The target is the plasmid stabilization system protein from Methanomicrobiales.

Target sequence: MRIEIERAVCEYVLGLPLKSRRIILRHLRTLEALGSLTGASGIERLGGDIYRMHVSRTYTIIFRICPDQSRIRVVEILPIDLAHKRYFRYR
Starting nanobody, with residues numbered sequentially along the chain: QVQLQESGGGLVQPGGSLRLSCAASGDIRRLVVMGWYRQSPGKQRELVATINDEDFKFHVYSVKGRFTISRENAKNAWYLQMNSLKPEDTGVYYCHAENEDEENSWGQGTQVTVSS

Predicted structure:
Amino acid sequence: MRIEIERAVCEYVLGLPLKSRRIILRHLRTLEALGSLTGASGIERLGGDIYRMHVSRTYTIIFRICPDQSRIRVVEILPIDLAHKRYFRYR
Amino acid sequence: QVQLQESGGGLVQPGGSLRLSCAASGDIRRLVVMGWYRQSPGKQRELVATINDEDFKFHVYSVKGRFTISRENAKNAWYLQMNSLKPEDTGVYYCHAENEDEENSWGQGTQVTVSS
């Protein structure tokens, strides 16, 4: 899948410690390598075309997928403890 | 410590192309992030594209499909190929690098002007 990342999200990631950045980018590469979200471990639908992927126990990646699953837009990356408060906004 | 030098800016008509180059020299520790930022008059410097030491590339949405970041592994150099240029792309373009000790370096900037 092709990944698009919003500027604010990329700037957030670039502001993180190097170790955190490498872990997040590794997970983005795993997401990019997927042919389909069906049966993909660690990915859950929040509602509509919005999904989330946990990065270990530290971060959550929130993304949209186009209907044919050819493209993904990463809309937010945030610490897991904040993510639970955010989920209701993605309806 | 690390010195960055941009080249390849200039004046171009809308729809044209330019290729920016950045070369790193001086006290070079291993670079882990290499990027391009731009600054339009009266605005703050904003991210355009990055590439890391594992070749993970990111382009901001406004330039996706038109600009491509790349790097030359052996030379501590990276590039921004800019196609289908628009007047909105006008600004000073800065190369940026971060080394393995999380120290950031900036170039002095190269002007890109897109006008009829």

Both the structures and the changes in binding described here came from a computational model that scores predicted interfaces; none of them was measured.

The first variant carried two substitutions, V32E+F58Y, in CDR1 and CDR2 of the nanobody. The modelled interface deteriorated, so the starting design stayed as the baseline. In that baseline, the binder's Val32 packed against Leu18 on a target helix, while its Phe58 packed against the target's Ile5, on a strand, and Cys10, on a helix. The model did not settle on a confident placement for either new side chain. Glu32 put a charge where a nonpolar side chain had met a leucine, and Tyr58 added a hydroxyl to a nonpolar contact. Either change may have hurt, and the pair cannot be separated.

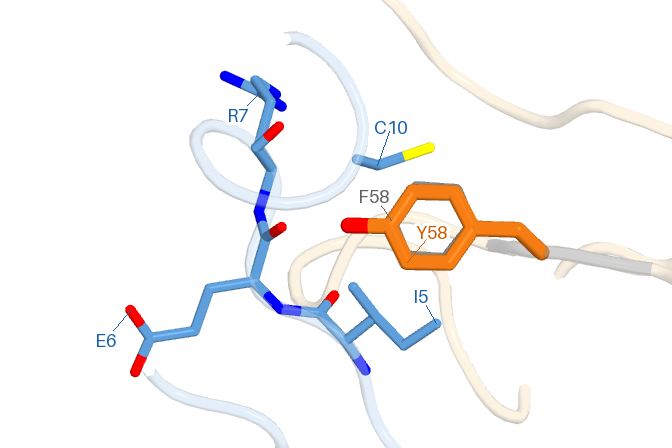
F58Y, laid onto the earlier design's pose, with the old side chain in gray, the new one in orange and the target's Ile5, Glu6, Arg7 and Cys10 in blue. These views use one predicted model apiece and draw its polar contacts as dashes; a bond that most other predictions lack is treated as absent in the text.

Next came D53N+F58H, both in CDR2. Again the modelled interface deteriorated, and the baseline was unchanged. The binder's Asp53 had formed a salt bridge with the target's Arg22, and Phe58 had its nonpolar contacts with Ile5 and Cys10. Neither replacement was placed with confidence. Asparagine has no charge, so it could not have kept the salt bridge, and histidine is more polar than phenylalanine. Both are plausible reasons for the loss, but this variant does not say which mattered more.

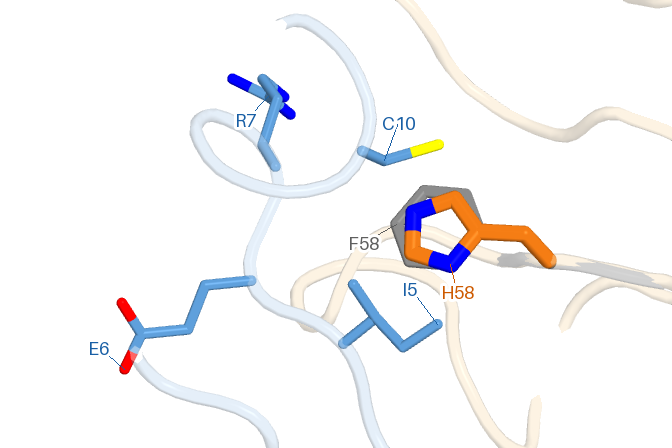
F58H, laid onto the earlier design's pose, beside the target's Ile5, Glu6, Arg7 and Cys10.

The third variant made one substitution in CDR1, V33I. The modelled interface deteriorated, and the starting design remained the baseline. Val33 had made only slight contact with the target's Leu14 and Arg21, both on helices. Isoleucine is larger and just as nonpolar, so one might have expected it to fill the space better, yet the model found no placement it could trust. Polarity cannot be the explanation here. The shape of the longer side chain may have been a poor match, though the contacts do not show it.

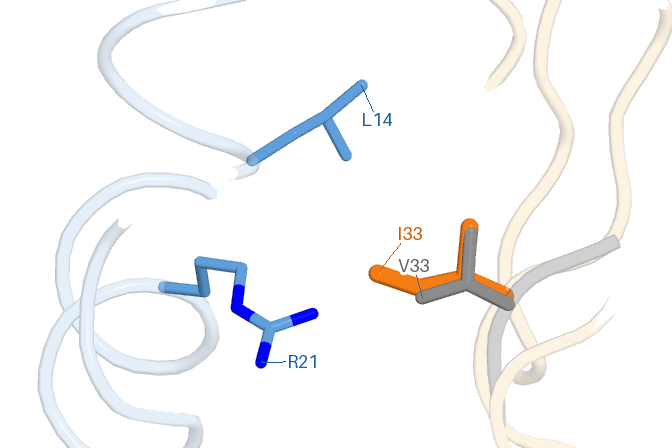
V33I, with the target's Leu14 and Arg21.

Attention then moved to CDR3, with E98M+E100Q. The modelled interface deteriorated once more, and the baseline held. Glu98 had formed a salt bridge with the target's Arg21, whereas Glu100 had only brushed Leu18. Neither Met98 nor Gln100 received a confident position. Methionine is uncharged and cannot form a salt bridge with an arginine, which probably counted against the variant. Since the second substitution also removed a negative charge, the blame cannot be assigned to position 98 alone.

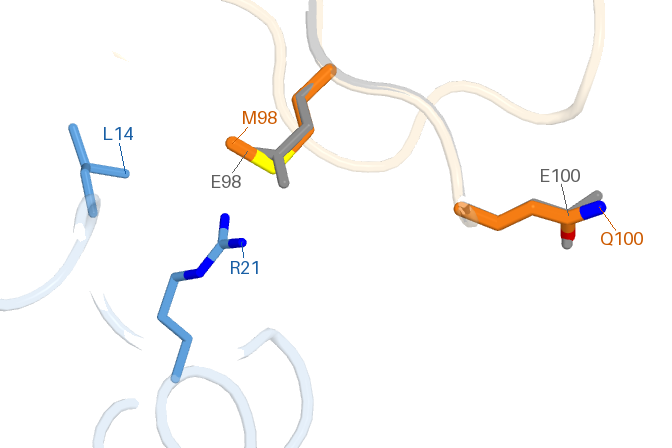
E98M+E100Q, laid onto the earlier design's pose, with the target's Leu14 and Arg21.

The fifth variant returned to CDR1 with V32Y. For this substitution too, the modelled interface deteriorated, and the starting design was kept. Val32 was the residue packed against the target's Leu18, and the model could not place the tyrosine there reliably. Tyrosine is much bulkier than valine and carries a polar hydroxyl, so it may simply have suited this spot less well. Unlike V32E, this substitution was tried alone, so the result belongs to position 32.

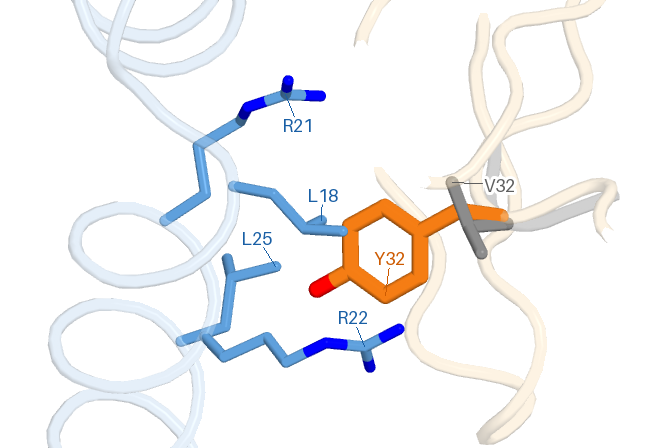
V32Y, laid onto the earlier design's pose, near the target's Leu18, Arg21, Arg22 and Leu25.

Position 33 came up again, this time as V33L. The modelled interface improved greatly, and this variant became the new baseline. Where Val33 had only touched the edge of Leu14 and Arg21, Leu33 packed firmly against the target's Leu14. The binder's Leu47, a framework residue, gave up its own contact with Leu14. Leucine and isoleucine have the same size and polarity but branch at different points, so the contrast with V33I suggests that side-chain shape matters here, not just greasiness.

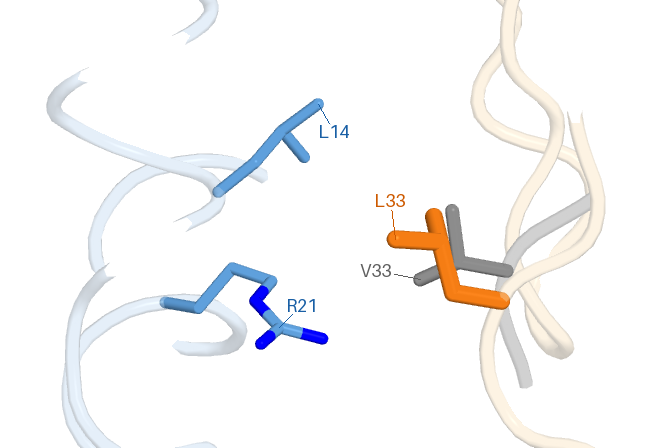
V33L, with the target's Leu14 and Arg21.

With Leu33 in place, the next variant was F56Y, in CDR2. The modelled interface was essentially unchanged, and the baseline was not replaced. Phe56 had packed against Leu25, Leu28 and Arg29 on a target helix, and Tyr56 packed against the same three residues. Leu47 also regained its contact with Leu14. Tyrosine keeps the aromatic ring, which probably explains why so little changed; the added hydroxyl brought no new contact of its own.

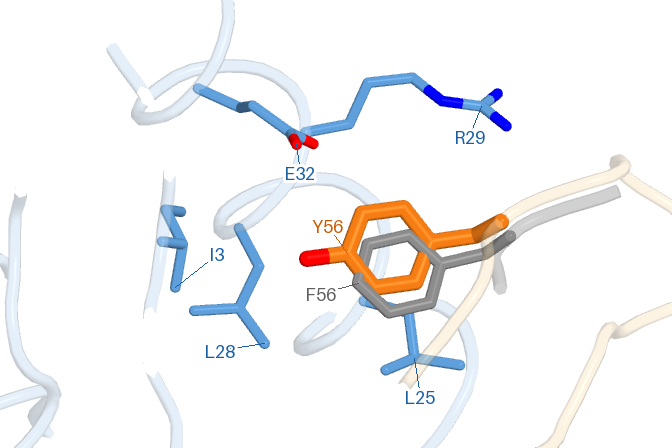
F56Y, with the target's Ile3, Leu25, Leu28, Arg29 and Glu32.

At the same position, F56L was then tried on the same baseline. The modelled interface deteriorated sharply, and the Leu33 design was retained. The leucine was not confidently placed against the Leu25, Leu28 and Arg29 surface that Phe56 had covered. Leucine is nonpolar like phenylalanine but smaller and without a ring, so in this background it may have filled the space less well. That is a statement about this particular baseline, not about leucine at position 56 in general.

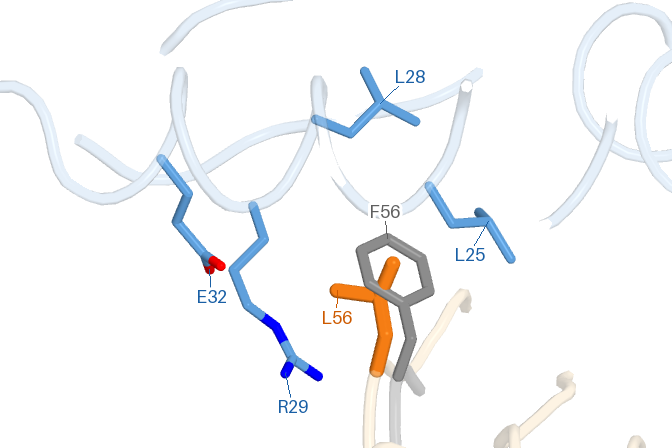
F56L, with the target's Leu25, Leu28, Arg29 and Glu32.

The ninth variant combined T50S+F58W, both in CDR2. The modelled interface deteriorated, and the baseline stayed where it was. On contacts alone this is surprising. Trp58 kept Ile5 and Cys10 and added the target's Val13 and Leu25, Leu47 reached Leu14 again, and the binder's Tyr61 packed against Glu4. Ser50, like Thr50, made only marginal contact with Leu14. The contacts therefore do not explain the result, and it is a useful reminder that more contacts need not mean a better predicted interface.

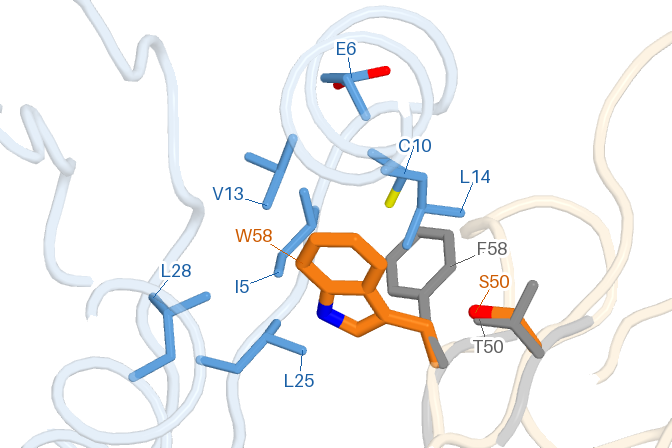
T50S+F58W, with the target's Ile5, Glu6, Cys10, Val13, Leu14, Leu25 and Leu28.

Next was L33D, at the CDR1 position already tested with isoleucine and leucine. The modelled interface deteriorated sharply, leaving the baseline as it was. Leu33 had been packed against the target's Leu14, and the aspartate had no dependable placement. A small, charged side chain is a poor partner for a leucine, and this probably cost the variant its nonpolar contact.

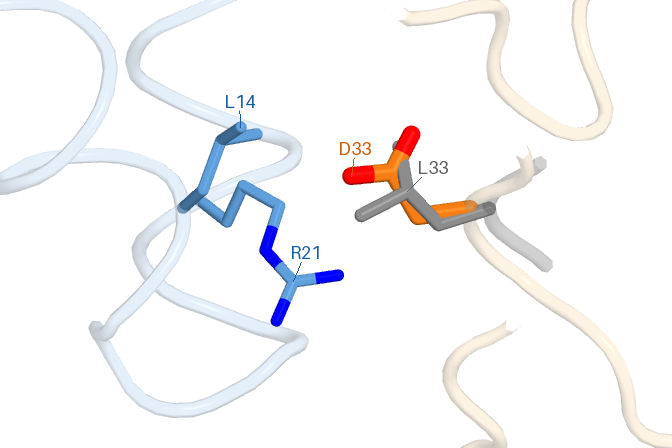
L33D, laid onto the earlier design's pose, with the target's Leu14 and Arg21.

The eleventh variant paired L31I in CDR1 with F58L in CDR2. The modelled interface improved, and the pair was carried forward as the new baseline. Position 31 had no steady contact with the target before or after. Leu58 let go of Ile5 but held Cys10 and added Leu14. Around it, Leu47 packed against Leu14, the binder's Val60 against Cys10, and Tyr61 against Glu4, while the backbone hydrogen bond from Asp55 to Arg29 disappeared. A compact nonpolar side chain may suit position 58, but since the substitutions came together, neither can be given the credit.

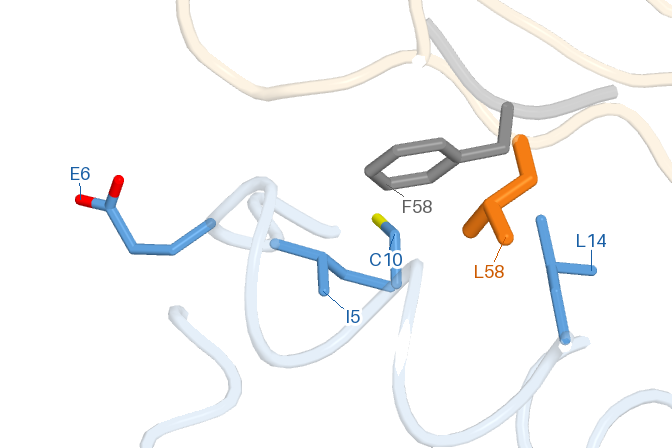
F58L, with the target's Ile5, Glu6, Cys10 and Leu14.

On this new baseline, N52T was tried in CDR2. The modelled interface deteriorated, and the substitution was not kept. Position 52 itself hardly changed, since both asparagine and threonine only grazed the target's Leu25. The differences lay nearby: Thr50 packed against Leu14 and Asp55 recovered its backbone hydrogen bond to Arg29, but Leu58 moved from Cys10 to Leu25, and Val60 also lost Cys10. Losing the nonpolar contacts at Cys10 may have outweighed the gains, though the evidence is mixed.

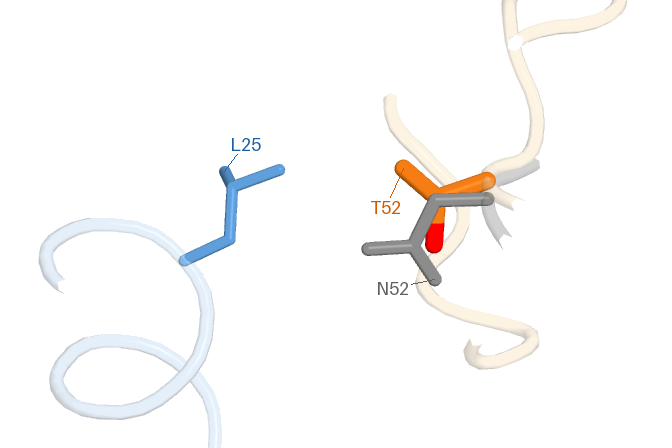
N52T, with the target's Leu25.

Two positions along, the next variant was E54P. The modelled interface deteriorated sharply, and the baseline was retained. Glu54 had formed a salt bridge with the target's Arg26 and a backbone hydrogen bond to Arg29; Pro54 did neither and merely skimmed Arg29. The damage spread, with Asp53 losing its salt bridge to Arg22, Val32 its contact with Leu18 and Leu58 its contact with Leu14. New contacts from Asn52 to Leu25 and from Leu58 to Ile5 did not make up for this. Proline has no charge to offer an arginine, which is probably part of the story.

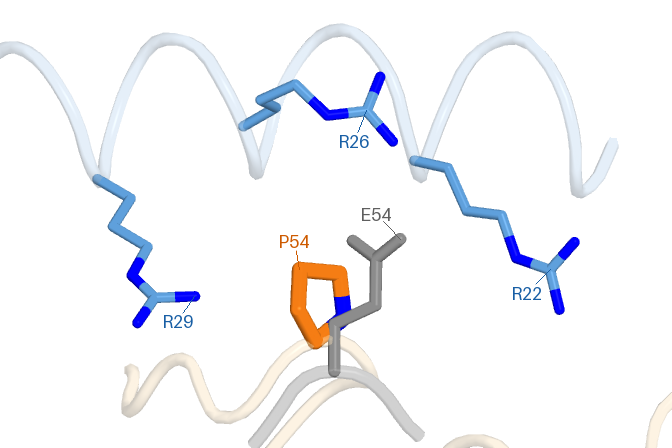
E54P, with the target's Arg22, Arg26 and Arg29.

The fourteenth variant was L58Q. The modelled interface deteriorated sharply, and Leu58 stayed in the baseline. In this case the whole binder was predicted to sit differently on the target, with Gln58 packed against Leu34 and Met53 instead of Cys10 and Leu14. Glutamine is polar, so it may have been a weak substitute for leucine at a nonpolar contact. With the pose changed, a residue-by-residue comparison says little more.

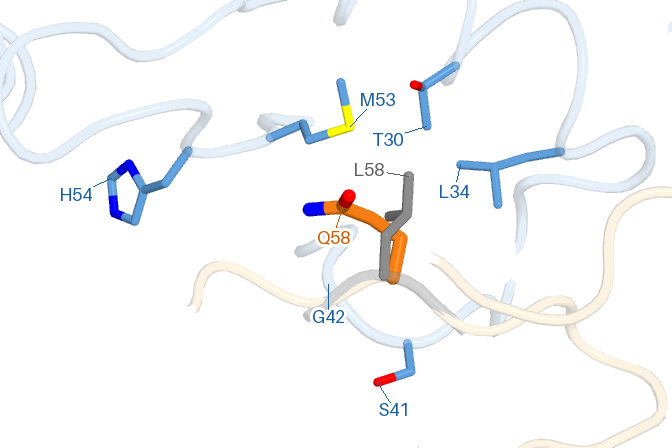
L58Q, with the old binder laid onto the new pose, near the target's Thr30, Leu34, Ser41, Gly42, Met53 and His54.

Then came E54R+E102W, joining CDR2 and CDR3. The modelled interface deteriorated sharply, and the baseline did not move. Glu54 had its salt bridge with Arg26 and its backbone hydrogen bond to Arg29, while the side chain of Glu102 had a hydrogen bond to the backbone of Leu18. Neither new side chain was positioned with confidence. Arginine at position 54 would bring positive charge toward positive charge, a likely problem, but the tryptophan may have contributed just as much.

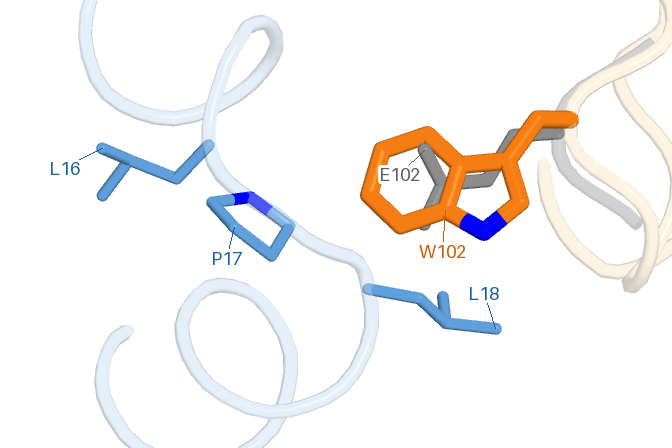
E102W, laid onto the earlier design's pose, with the target's Leu16, Pro17 and Leu18.

F56L was then tried a second time, now on the baseline carrying Ile31, Leu33 and Leu58. The modelled interface improved, and this variant became the new baseline. Leu56 kept Leu25, Leu28 and Arg29 and added the target's Glu32. Glu54 gained a salt bridge with Arg22, and Lys57 a backbone hydrogen bond to Glu32. On the other side of the ledger, Val32 lost Leu18, and Leu47 lost Glu11 and Leu14. The extra charge pairing may have outweighed those losses. The same substitution had failed earlier, so its value evidently depended on its surroundings, though the contacts do not show whether position 31 or 58 made the difference.

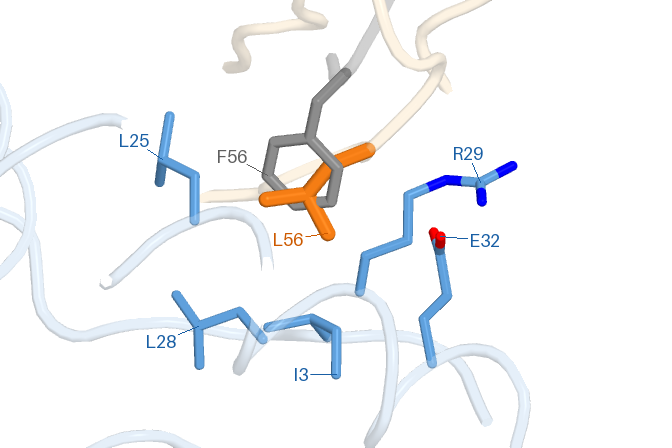
F56L, with the target's Ile3, Leu25, Leu28, Arg29 and Glu32.

The next variant, H59Y, sat at the end of CDR2. The modelled interface deteriorated sharply, and His59 was kept. The histidine had packed against the target's Arg2, and its backbone had hydrogen-bonded with the backbones of Ile3 and Ile5 on the neighboring strand. No confident placement emerged for the tyrosine. Its larger side chain may have disturbed this close approach to the strand, but the contacts do not settle the matter.

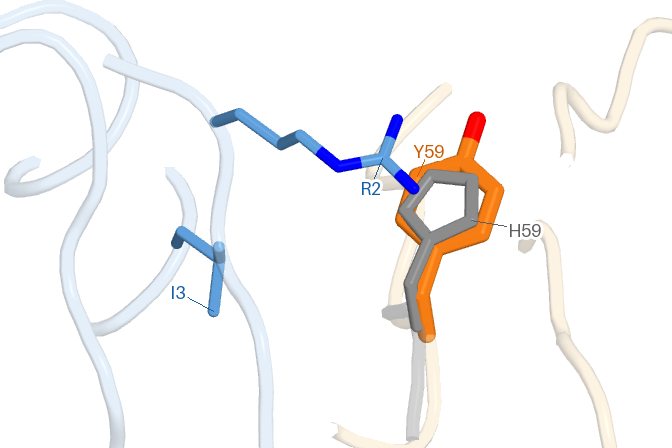
H59Y, with the target's Arg2 and Ile3.

In CDR3, the next variant was E102D. The modelled interface deteriorated sharply, and the baseline was left alone. Glu102 had packed against the target's Leu18, and the model was unsure where to put the aspartate. Both residues are negatively charged, so charge is not the difference; aspartate is shorter and may not have reached Leu18 as well.

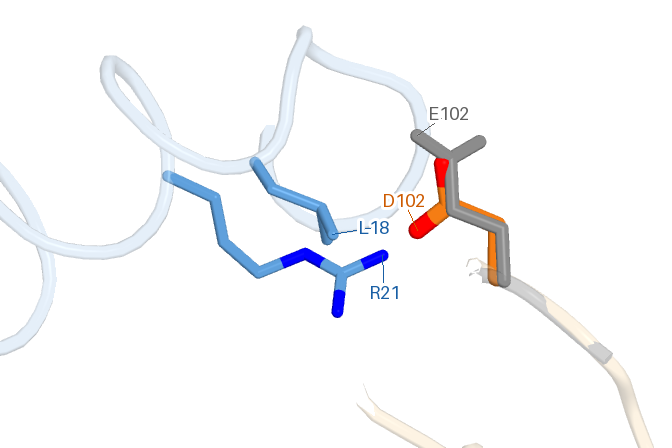
E102D, laid onto the earlier design's pose, with the target's Leu18 and Arg21.

The last variant was D53E+E100P, across CDR2 and CDR3. The modelled interface deteriorated sharply, and neither substitution was adopted. Asp53 had held its salt bridge with Arg22, and Glu100 had only slight contact with Leu18. Neither new residue was placed reliably. Glutamate keeps the negative charge but is longer, which may have upset the pairing; proline, which is rigid and uncharged, may equally have been the cause.

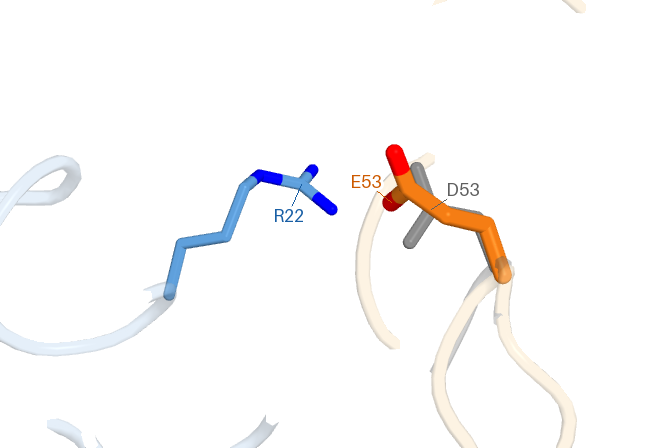
D53E, laid onto the earlier design's pose, with the target's Arg22.

The best design overall was therefore the variant from the second F56L test, which differed from the start by L31I+V33L+F56L+F58L. Its modelled interface was greatly improved over the starting design, and the model was confident in the pose.

Final design: QVQLQESGGGLVQPGGSLRLSCAASGDIRRIVLMGWYRQSPGKQRELVATINDEDLKLHVYSVKGRFTISRENAKNAWYLQMNSLKPEDTGVYYCHAENEDEENSWGQGTQVTVSS

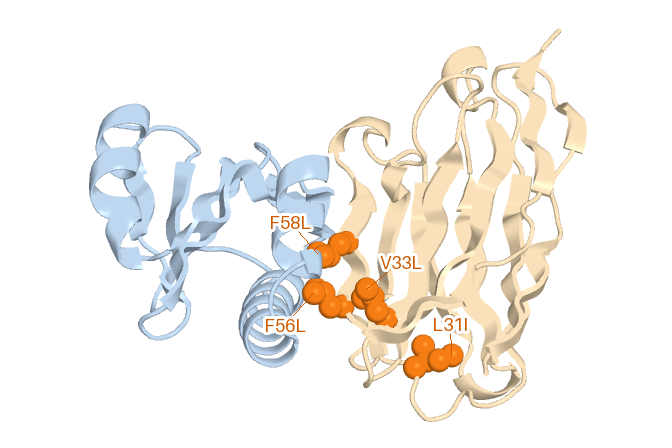
The whole final complex, with the target in pale blue, the binder in pale orange and the side chains that differ from the start as orange spheres.

What, then, does this target want from a binder? The predictions favor nonpolar side chains of the right shape facing its helices. Position 33 is the clearest case: leucine packed against Leu14, while isoleucine and aspartate both did worse than the baselines they were tried on. Position 58 also seems to want leucine. Glutamine failed there on its own, while tyrosine, histidine and tryptophan failed only in pairs, and leucine itself arrived alongside L31I. At position 56, leucine over Leu25, Leu28 and Arg29 is favored in the final background, but it did badly in an earlier one, where phenylalanine and tyrosine were about equal.

Around those contacts, the target presents arginines that call for acidic partners. Glu54 faces Arg22 and Arg26, and the predictions advise against proline there; arginine looks risky too, though it was tested only in a pair. Asp53 with Arg22 and Glu98 with Arg21 look worth keeping, on the weaker evidence of paired substitutions. Glu102 should stay at its full length, since even aspartate was much worse. His59, next to Arg2 and the strand, is best left alone, at least in preference to tyrosine, and so is Val32, where tyrosine did worse in the starting design. Above all, the predictions favor retesting a substitution when its neighbors change, and not trusting a longer list of contacts by itself.